# A nanobody against an N-acetyltransferase domain

The target is an N-acetyltransferase domain-containing protein from Hyphomicrobiales. The surface that the nanobody covers includes a helix bearing methionine, glutamine and tryptophan, loops rich in proline and charged residues, and a strand presenting leucine and phenylalanine. All structures and effects on binding described here are computed, and none has been tested by experiment.

Target sequence: MTKILETERLTLRTFKAADAPLVAEYVGNWNVCSMLSRVPYPYTREMADQWIAGHAASPDITCAIDFEDAFVGCIGQDQEFGYWLAEPFWGKGIMTEAARAFVSFLFEEKGMHDLASGYKKDNTASGAVLQKCGFEVAGEGTLFCLAQDKQIERWEVTTNRHIWEKVRKDW

Starting nanobody: QVQLVESGGGLVQPGRSLRLSCAASGYRISNDYLAWYRQAPGKQRELVASIYLEVFTKYADSVKGRFTISRDNGKNTVYLQMNSLKPEDTAVYYCNVDAQRYWGQGTQVTVSS

This is the structural model for those sequences.
């Protein structure tokens, strides 16, 4: 387990094997899982174990989020910028705080020039987080949501280093 | 740009085997939910097999026990081993990654005497 960055209230770190029970509990919650397109439901402990075990061989950046020493969520950069937060921790500004710090890390430390993400059109909370990080709507599309077993409509969003430099002044 | 290239289809007799491959470029398949779909003439496209991570597989009832999905992340490739082929397996087979976002062009499998 390696600490990657800290914020006022949060630590972003690599996952550890001991996180698997809570990953399964948090992602296995329908209200979380149904907002994730690429994650099967039901989400099992074995899936969480294997997902964590696969991180060491991956070039992707995947962070666990600790709030007050409790593991509460995930933020990462695979081929898209993505995140989830355990439902009990919604509405506390946690994801905005984590996302702004992680976006800064990607531009400053990882040398990224552009970032892409997307959110389900009716997931206005996720849209608000992305907007606060400087993401702008670049288009729309669909994805198949594994949990809901259907096509969903999503906003496609992007940001870049130039936008980030402007918006971060208010962070 | 994401590109998926299927290979391994063809015309075979009933009872024979084929192995389909789908090589991805511009997209890294590791940790992804990967799938094979098929579409027979006049039918809707249907899920044949899916794999989450390395070992969590699902199969359509009509192919269970005969087909095996697998992946090789080092080659950025997903496979479908199709054994004991039947005429009803005749279809265009499509590789799919990123939850139906990216599709291959399809490869024809025809099982006929």
């Amino acid at each position: 387990m390696t600490k990657i960055l800290e914020t006022e209230r949060l630590t972003l770190r690599t996952f550890k094997a001991a996180d698997a029970p809570l990953v399964a509990e948090y992602v296995g919650n329908w209200n979380v899982c149904s907002m994730l397109s690429r994650v099967p439901y039901p989400y099992t402990r074995e899936m969480a174990d294997q997902w964590i075990a696969g991180h060491a061989a991956s070039p992707d950046i995947t962070c666990a989020i600790d709030f007050e020493d409790a593991f509460v969520g995930c933020i990462g950069q695979d081929q898209e910028f993505g995140y989830w937060l355990a439902e009990p921790f919604w509405g506390k500004g946690i994801m905005t705080e984590a996302a702004r710090a992680f976006v800064s890390f990607l531009f400053e430390e990882k040398g990224m020039h552009d970032l892409a993400s997307g959110y389900k059109k009716d997931n206005t909370a996720s849209g608000a987080v992305l907007q606060k990080c400087g993401f702008e709507v670049a288009g729309e599309g669909t994805l198949f949501c594994l949990a809901q077993d259907k096509q969903i409509e999503r906003w496609e969003v992007t940001t870049n280093r130039h936008i980030w430099e402007k918006v971060r002044k208010d962070w | 740009q994401v590109q998926l290239v299927e290979s391994g289809g063809g015309l075979v007799q009933p009872g024979r085997s084929l192995r389909l491959s789908c090589a991805a470029s511009g997209y890294r398949i590791s940790n992804d939910y990967l799938a094979w779909y098929r579409q027979a003439p006049g039918k809707q496209r249907e899920l044949v097999a899916s794999i989450y991570l390395e070992v969590f597989t699902k199969y359509a009832d009509s192919v269970k026990g005969r087909f095996t999905i697998s992946r090789d992340n080092g080659k950025n490739t997903v496979y479908l081993q199709m054994n004991s082929l039947k005429p009803e397996d005749t279809a265009v087979y499509y590789c799919n990654v990123d939850a139906q976002r990216y599709w291959g062009q399809g490869t024809q499998v025809t099982v006929s005497s």

Numbering runs sequentially along each chain, without an antibody scheme. Substitutions are always in the binder, and each mutant is made from the running best, initially the starting design.

## 1. Y27N

The binder's Tyr27, in CDR1, rests against the target's Gln79. For the Y27N mutant, we'd expect binding to be weaker than the running best's. Asn27 only grazes Gln79, and although the binder's Val55 gains contact with the target's Gln50, the mutant is dropped. A short amide probably cannot replace the ring's broad surface.

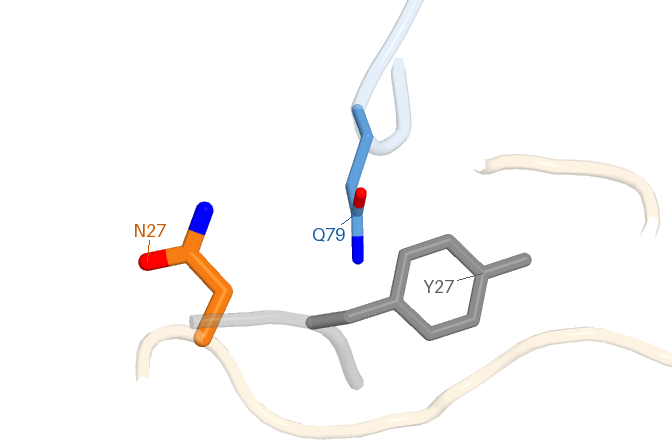
Y27N beside the target's Gln79, with the old side chain gray, the new one orange and target residues blue. Each close-up shows one of several predicted models, with close polar atoms joined by dashes; the discussion ignores those that don't recur across predictions.

## 2. R28N+Y52W+L53F

The binder's Arg28 touches the target's Pro59, forms a salt bridge with Asp60 and makes a backbone hydrogen bond to Gln79. In CDR2, Tyr52 lies against the target's Pro40, Tyr43 and Met47 and hydrogen-bonds to Tyr43, while Leu53 meets the target's Gln50 and Trp51. There is reason to expect that these substitutions make binding much weaker, so they are discarded. No reliable pose emerges. The larger rings may crowd the helix, but no substitution can be singled out.

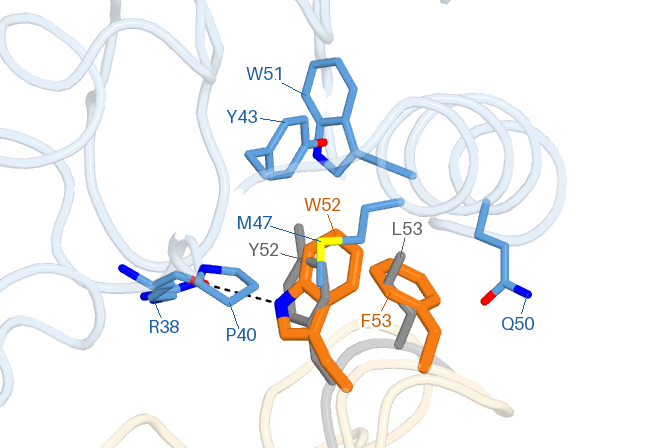
Y52W and L53F near the target's Pro40, Tyr43, Met47, Gln50 and Trp51.

## 3. Y33F+A99F+R101F

The binder's Tyr33 contacts the target's Leu146. In CDR3, Ala99 hydrogen-bonds backbone to backbone with the target's Phe144, and Arg101 pairs with the target's Glu80 and Glu156, touches Leu143 and sits near the like-charged Arg38 and Arg154. Against the running best, this mutant likely loses heavily on binding and is set aside. Its placement is uncertain, leaving lost salt bridges and added bulk as possible causes.

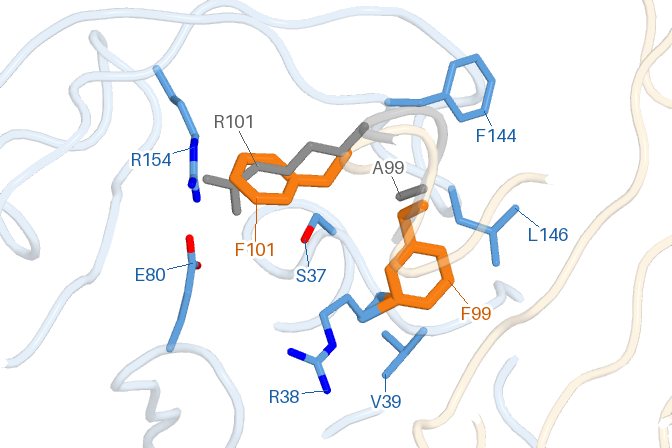
R101F and A99F near the target's Arg38, Glu80, Phe144, Leu146 and Arg154.

## 4. R28N+Y52G

This mutant alters the binder's Arg28, partner of the target's Asp60, and Tyr52, which covers the target's Pro40, Tyr43 and Met47. We'd expect binding to be far weaker than the running best's, and neither substitution is kept. The model finds no convincing arrangement. Glycine removes the whole side chain at 52, plausibly leaving a gap, though R28N may also contribute.

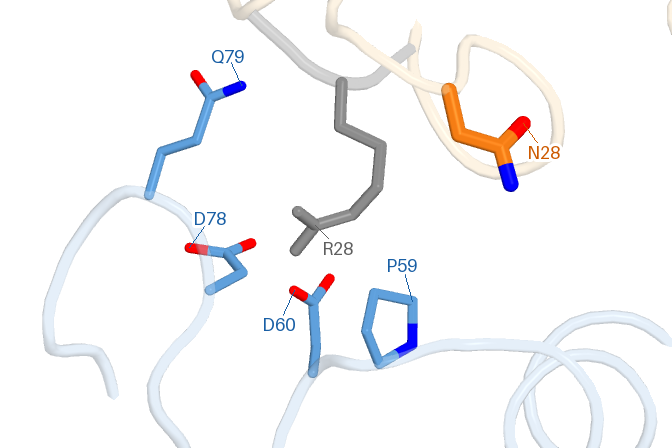
R28N near the target's Pro59, Asp60, Asp78 and Gln79.

## 5. G26E+R28L+Y33F

In CDR1, Gly26 brushes the target's Gln79, Arg28 engages the target's Pro59, Asp60 and Gln79, and Tyr33 meets the target's Leu146. There is reason to expect that this combination weakens binding, and it is dropped. Glu26 finds no stable partner and Phe33 preserves its contact. Leu28 keeps Pro59 but loses the salt bridge and hydrogen bond. Removing a positive charge and adding a negative one may suit this acidic region poorly.

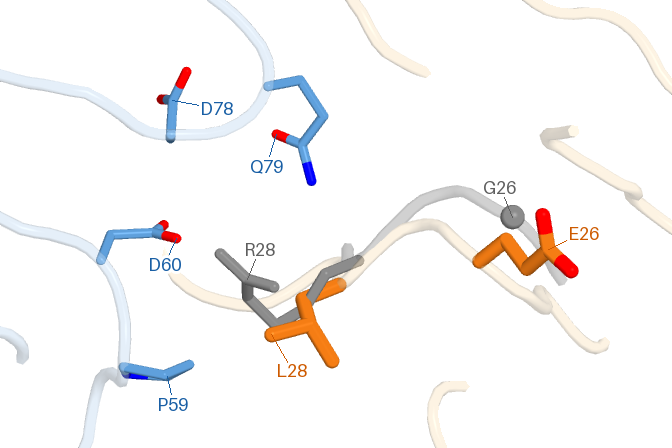
R28L and G26E near the target's Pro59, Asp60, Asp78 and Gln79.

## 6. Y33R+Y52M+R101A

Here the binder exchanges Tyr33, on the target's Leu146; Tyr52, on the target's Pro40, Tyr43 and Met47; and Arg101, paired with the target's Glu80 and Glu156. Against the running best, the mutant likely loses on binding by a wide margin and is not retained. Two rings and a salt-bridging side chain go at once, and without a trustworthy pose their effects cannot be separated.

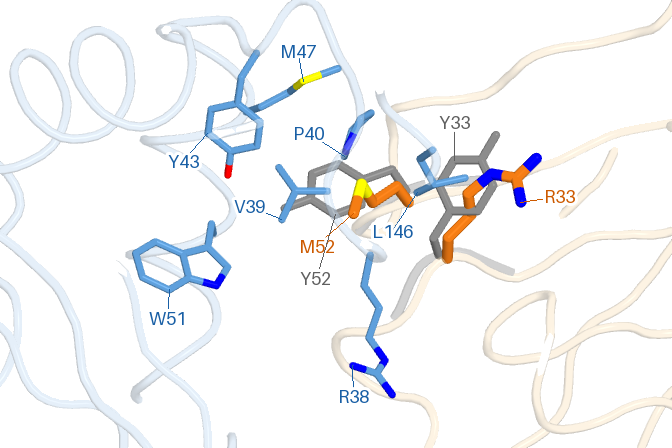
Y52M and Y33R, overlaid on the earlier design's pose, near the target's Pro40, Tyr43, Met47 and Leu146.

## 7. R28S+D32K+A99V

The binder's Arg28 holds the salt bridge to the target's Asp60, Asp32 has no consistent partner, and Ala99 meets the target's Phe144 through its backbone. For this mutant, we'd expect binding to be stronger than the running best's, and it takes that place.

Lys32 now pairs with Asp60, Ser28 keeps the target's Pro59, and Val99 nestles against the target's Arg38, Phe144 and Leu146. The binder's Val2 and Gly26 engage the target's Gln79, and Tyr27 hydrogen-bonds to the target's Asp78. The binder's Arg101 moves away from the target's Leu143, Arg154 and Glu156. Better charge matching and added nonpolar contact could both help.

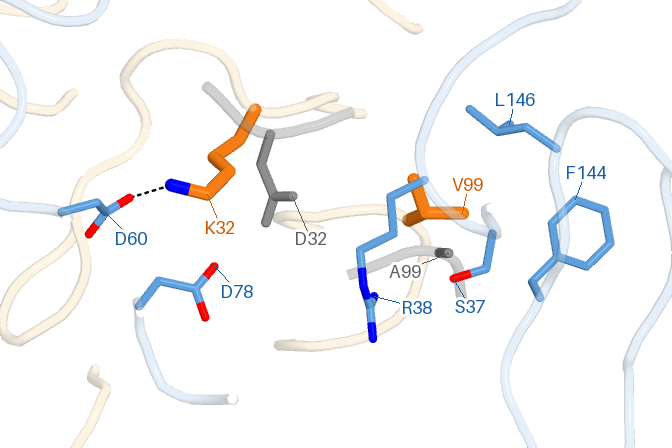
A99V and D32K near the target's Arg38, Asp60, Asp78, Phe144 and Leu146.

## 8. N31Y+Y52I

The binder's Asn31 touches the target's Trp51 and Gly54 and hydrogen-bonds to the Trp51 backbone, while Tyr52 spans the target's Pro40, Tyr43 and Met47. There is reason to expect that N31Y+Y52I makes binding much weaker, so it is discarded. Tyr31 spreads to the target's His55, Ser58 and Asp60, trading the Trp51 hydrogen bond for one to Asp60. Ile52 retains only Pro40, and the binder's Asp98 loses a backbone hydrogen bond to the target's Arg38. The wider reach at 31 apparently cannot offset these losses.

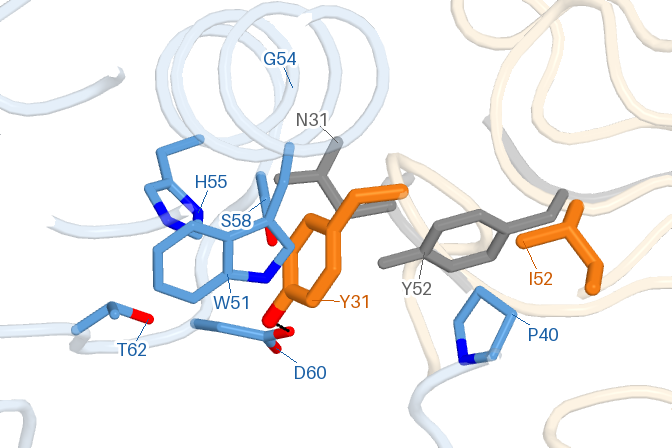
N31Y and Y52I near the target's Pro40, Trp51, Gly54, His55, Ser58 and Asp60.

## 9. F56L+Q100G

In CDR2, Phe56 lies on the target's Glu46, Met47 and Gln50. In CDR3, Gln100 touches the target's Phe144 and hydrogen-bonds to Gln151. Against the running best, F56L+Q100G likely wins on binding and is carried forward.

Leu56 settles on the target's Pro40 and Met47, while the binder's Val55 picks up Glu46 and Met47. Gly100 makes no lasting contact. The binder's Lys32 adds a salt bridge to the target's Asp78 as Tyr27 leaves it, and the binder's Ser30 loosens from the target's Ser58. Smaller side chains may let the loops seat better, but neither substitution is tested alone.

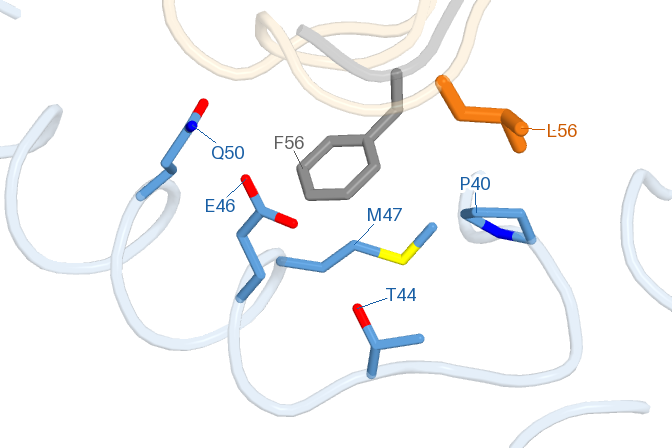
F56L near the target's Pro40, Glu46, Met47 and Gln50.

## 10. K32D+L56F+V99A

Three binder residues revert: Lys32, paired with the target's Asp60 and Asp78; Leu56, on the target's Pro40 and Met47; and Val99, among the target's Arg38, Leu143, Phe144 and Leu146. We'd expect binding to be far weaker than the running best's, which stays in place. Asp32 forms neither salt bridge, Phe56 resumes its former contacts, and Ala99 keeps only the backbone bond to Phe144. The binder's Asn31, Glu54 and Val55 also lose helix contacts. The result supports Lys32, Leu56 and Val99 as a group.

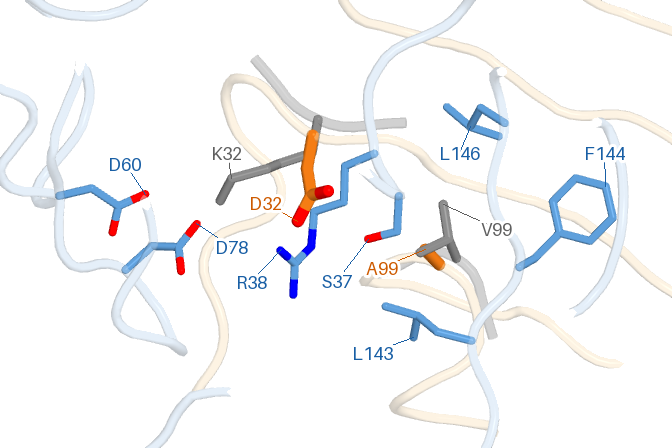
V99A and K32D near the target's Arg38, Asp60, Asp78, Leu143, Phe144 and Leu146.

## 11. G26K+Y33N+V99L

The binder's Gly26 makes a backbone hydrogen bond to the target's Gln79, Tyr33 rests on the target's Leu146, and Val99 lies against the target's Arg38, Leu143, Phe144 and Leu146. There is reason to expect that these substitutions weaken binding greatly, and they are dropped. Lys26 and Asn33 scarcely reach their partners, and Leu99 loses Leu143 and the backbone bond to Phe144. The binder's Asp98 gains contact with Arg38, seemingly too little to compensate.

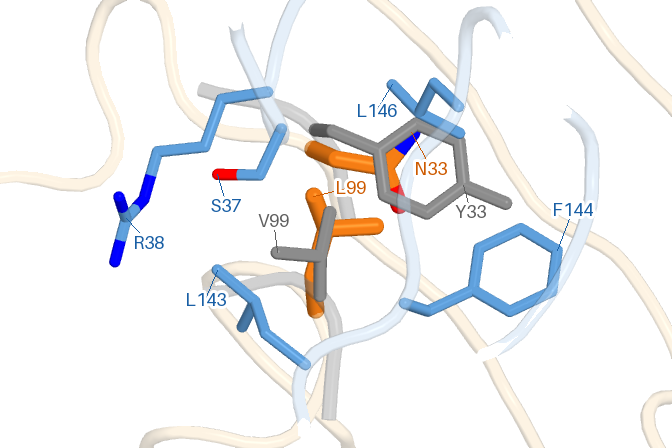
V99L and Y33N near the target's Arg38, Leu143, Phe144 and Leu146.

## 12. G26Q+E54V

The binder's Gly26 and Glu54 make backbone hydrogen bonds to the target's Gln79 and Gln50, respectively. Against the running best, G26Q+E54V likely loses badly on binding and is set aside. Both bonds disappear, although the binder's Asp98 again gains contact with the target's Arg38. Side chains can influence backbone bonds through loop shape: glycine permits unusual conformations, whereas branched valine restricts them. Either effect could operate here.

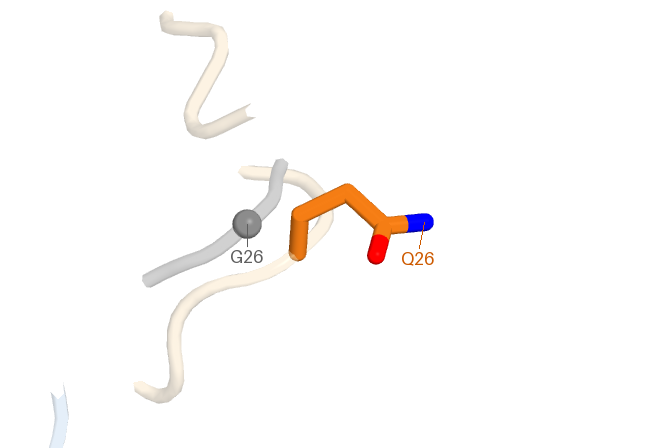
G26Q, with no target residue close enough to be drawn.

## 13. S30I

The binder's Ser30, in CDR1, only skims the target's Ala57 and Ser58. For S30I, we'd expect binding to be stronger than the running best's, and the substitution is kept. Ile30 covers the target's Gly54, Ala57 and Ser58, whose small size probably leaves room for a larger nonpolar group. The binder's Tyr27 regains the target's Asp78 and the binder's Asp98 presses against the target's Arg38, while the binder's Asn31 gives up Gly54.

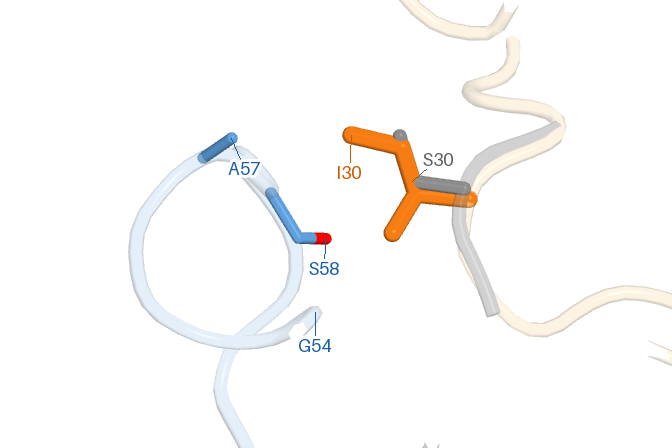
S30I beside the target's Gly54, Ala57 and Ser58.

## 14. Y52L

The binder's Tyr52 still contacts the target's Pro40, Tyr43 and Met47, with a hydrogen bond to Tyr43. There is reason to expect that Y52L makes binding much weaker, so tyrosine stays. Leu52 reaches only Pro40. The binder's Val55 also loses Met47, and its Val99 loses the target's Leu143. This lone substitution suggests that hydrophobicity is insufficient here. The site seems to need a ring of the right size with a hydroxyl, consistent with the earlier tryptophan, glycine, methionine and isoleucine mutants.

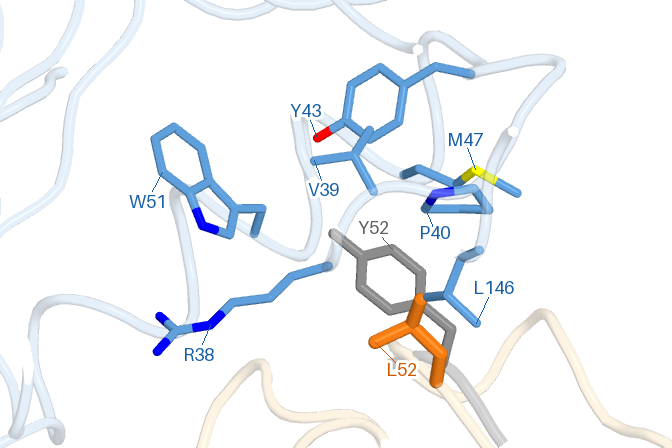
Y52L near the target's Pro40, Tyr43 and Met47.

## 15. I30N+N31I

The binder's Ile30 covers the target's Gly54, Ala57 and Ser58, and Asn31 touches the target's Trp51 and hydrogen-bonds to its backbone. Against the running best, this swap likely loses on binding and is dropped. Asn30 keeps only Ser58, Ile31 has no steady partner, and the binder's Tyr27 leaves the target's Asp78. The composition is unchanged, so the placement of nonpolar and polar groups appears to matter.

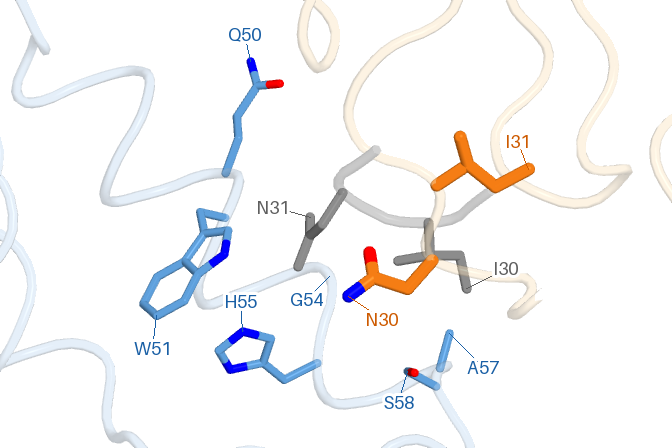
I30N and N31I near the target's Trp51, Gly54, Ala57 and Ser58.

## What the target asks of a binder

The best design is mutant 13, carrying R28S+S30I+D32K+F56L+A99V+Q100G. Its interface is confidently modeled, and it is predicted to bind far more strongly than the starting nanobody.

Final sequence: QVQLVESGGGLVQPGRSLRLSCAASGYSIINKYLAWYRQAPGKQRELVASIYLEVLTKYADSVKGRFTISRDNGKNTVYLQMNSLKPEDTAVYYCNVDVGRYWGQGTQVTVSS

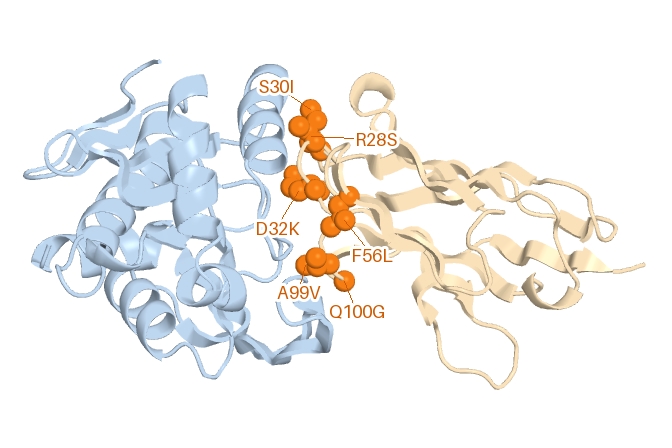
The final complex, with the target pale blue, the binder pale orange and side chains that differ from the start as orange spheres.

The clearest predicted preferences come from single substitutions. They favor tyrosine at binder position 52 for the target's Pro40, Tyr43 and Met47, tyrosine at 27 for Asp78 and Gln79, and isoleucine at 30 for Gly54, Ala57 and Ser58.

With less certainty, since these positions change only in combination, the predictions favor a positive charge at 32 facing the target's Asp60 and Asp78, compact valine at 99 beside Leu143, Phe144 and Leu146, and leucine at 56 over Pro40 and Met47. They also favor keeping the binder's Gly26, Asn31 and Glu54 for their hydrogen bonds and a ring at 33 against the target's Leu146. The binder's Asp98 and Arg101 supply salt bridges to the target's Arg38 and Glu80, though neither is tested alone, while small residues suffice at binder positions 28 and 100.

The predictions argue against replacing the binder's Tyr52, shortening its Tyr27, leaving the target's acidic loops without a positive partner, or adding bulk at the cost of backbone hydrogen bonds.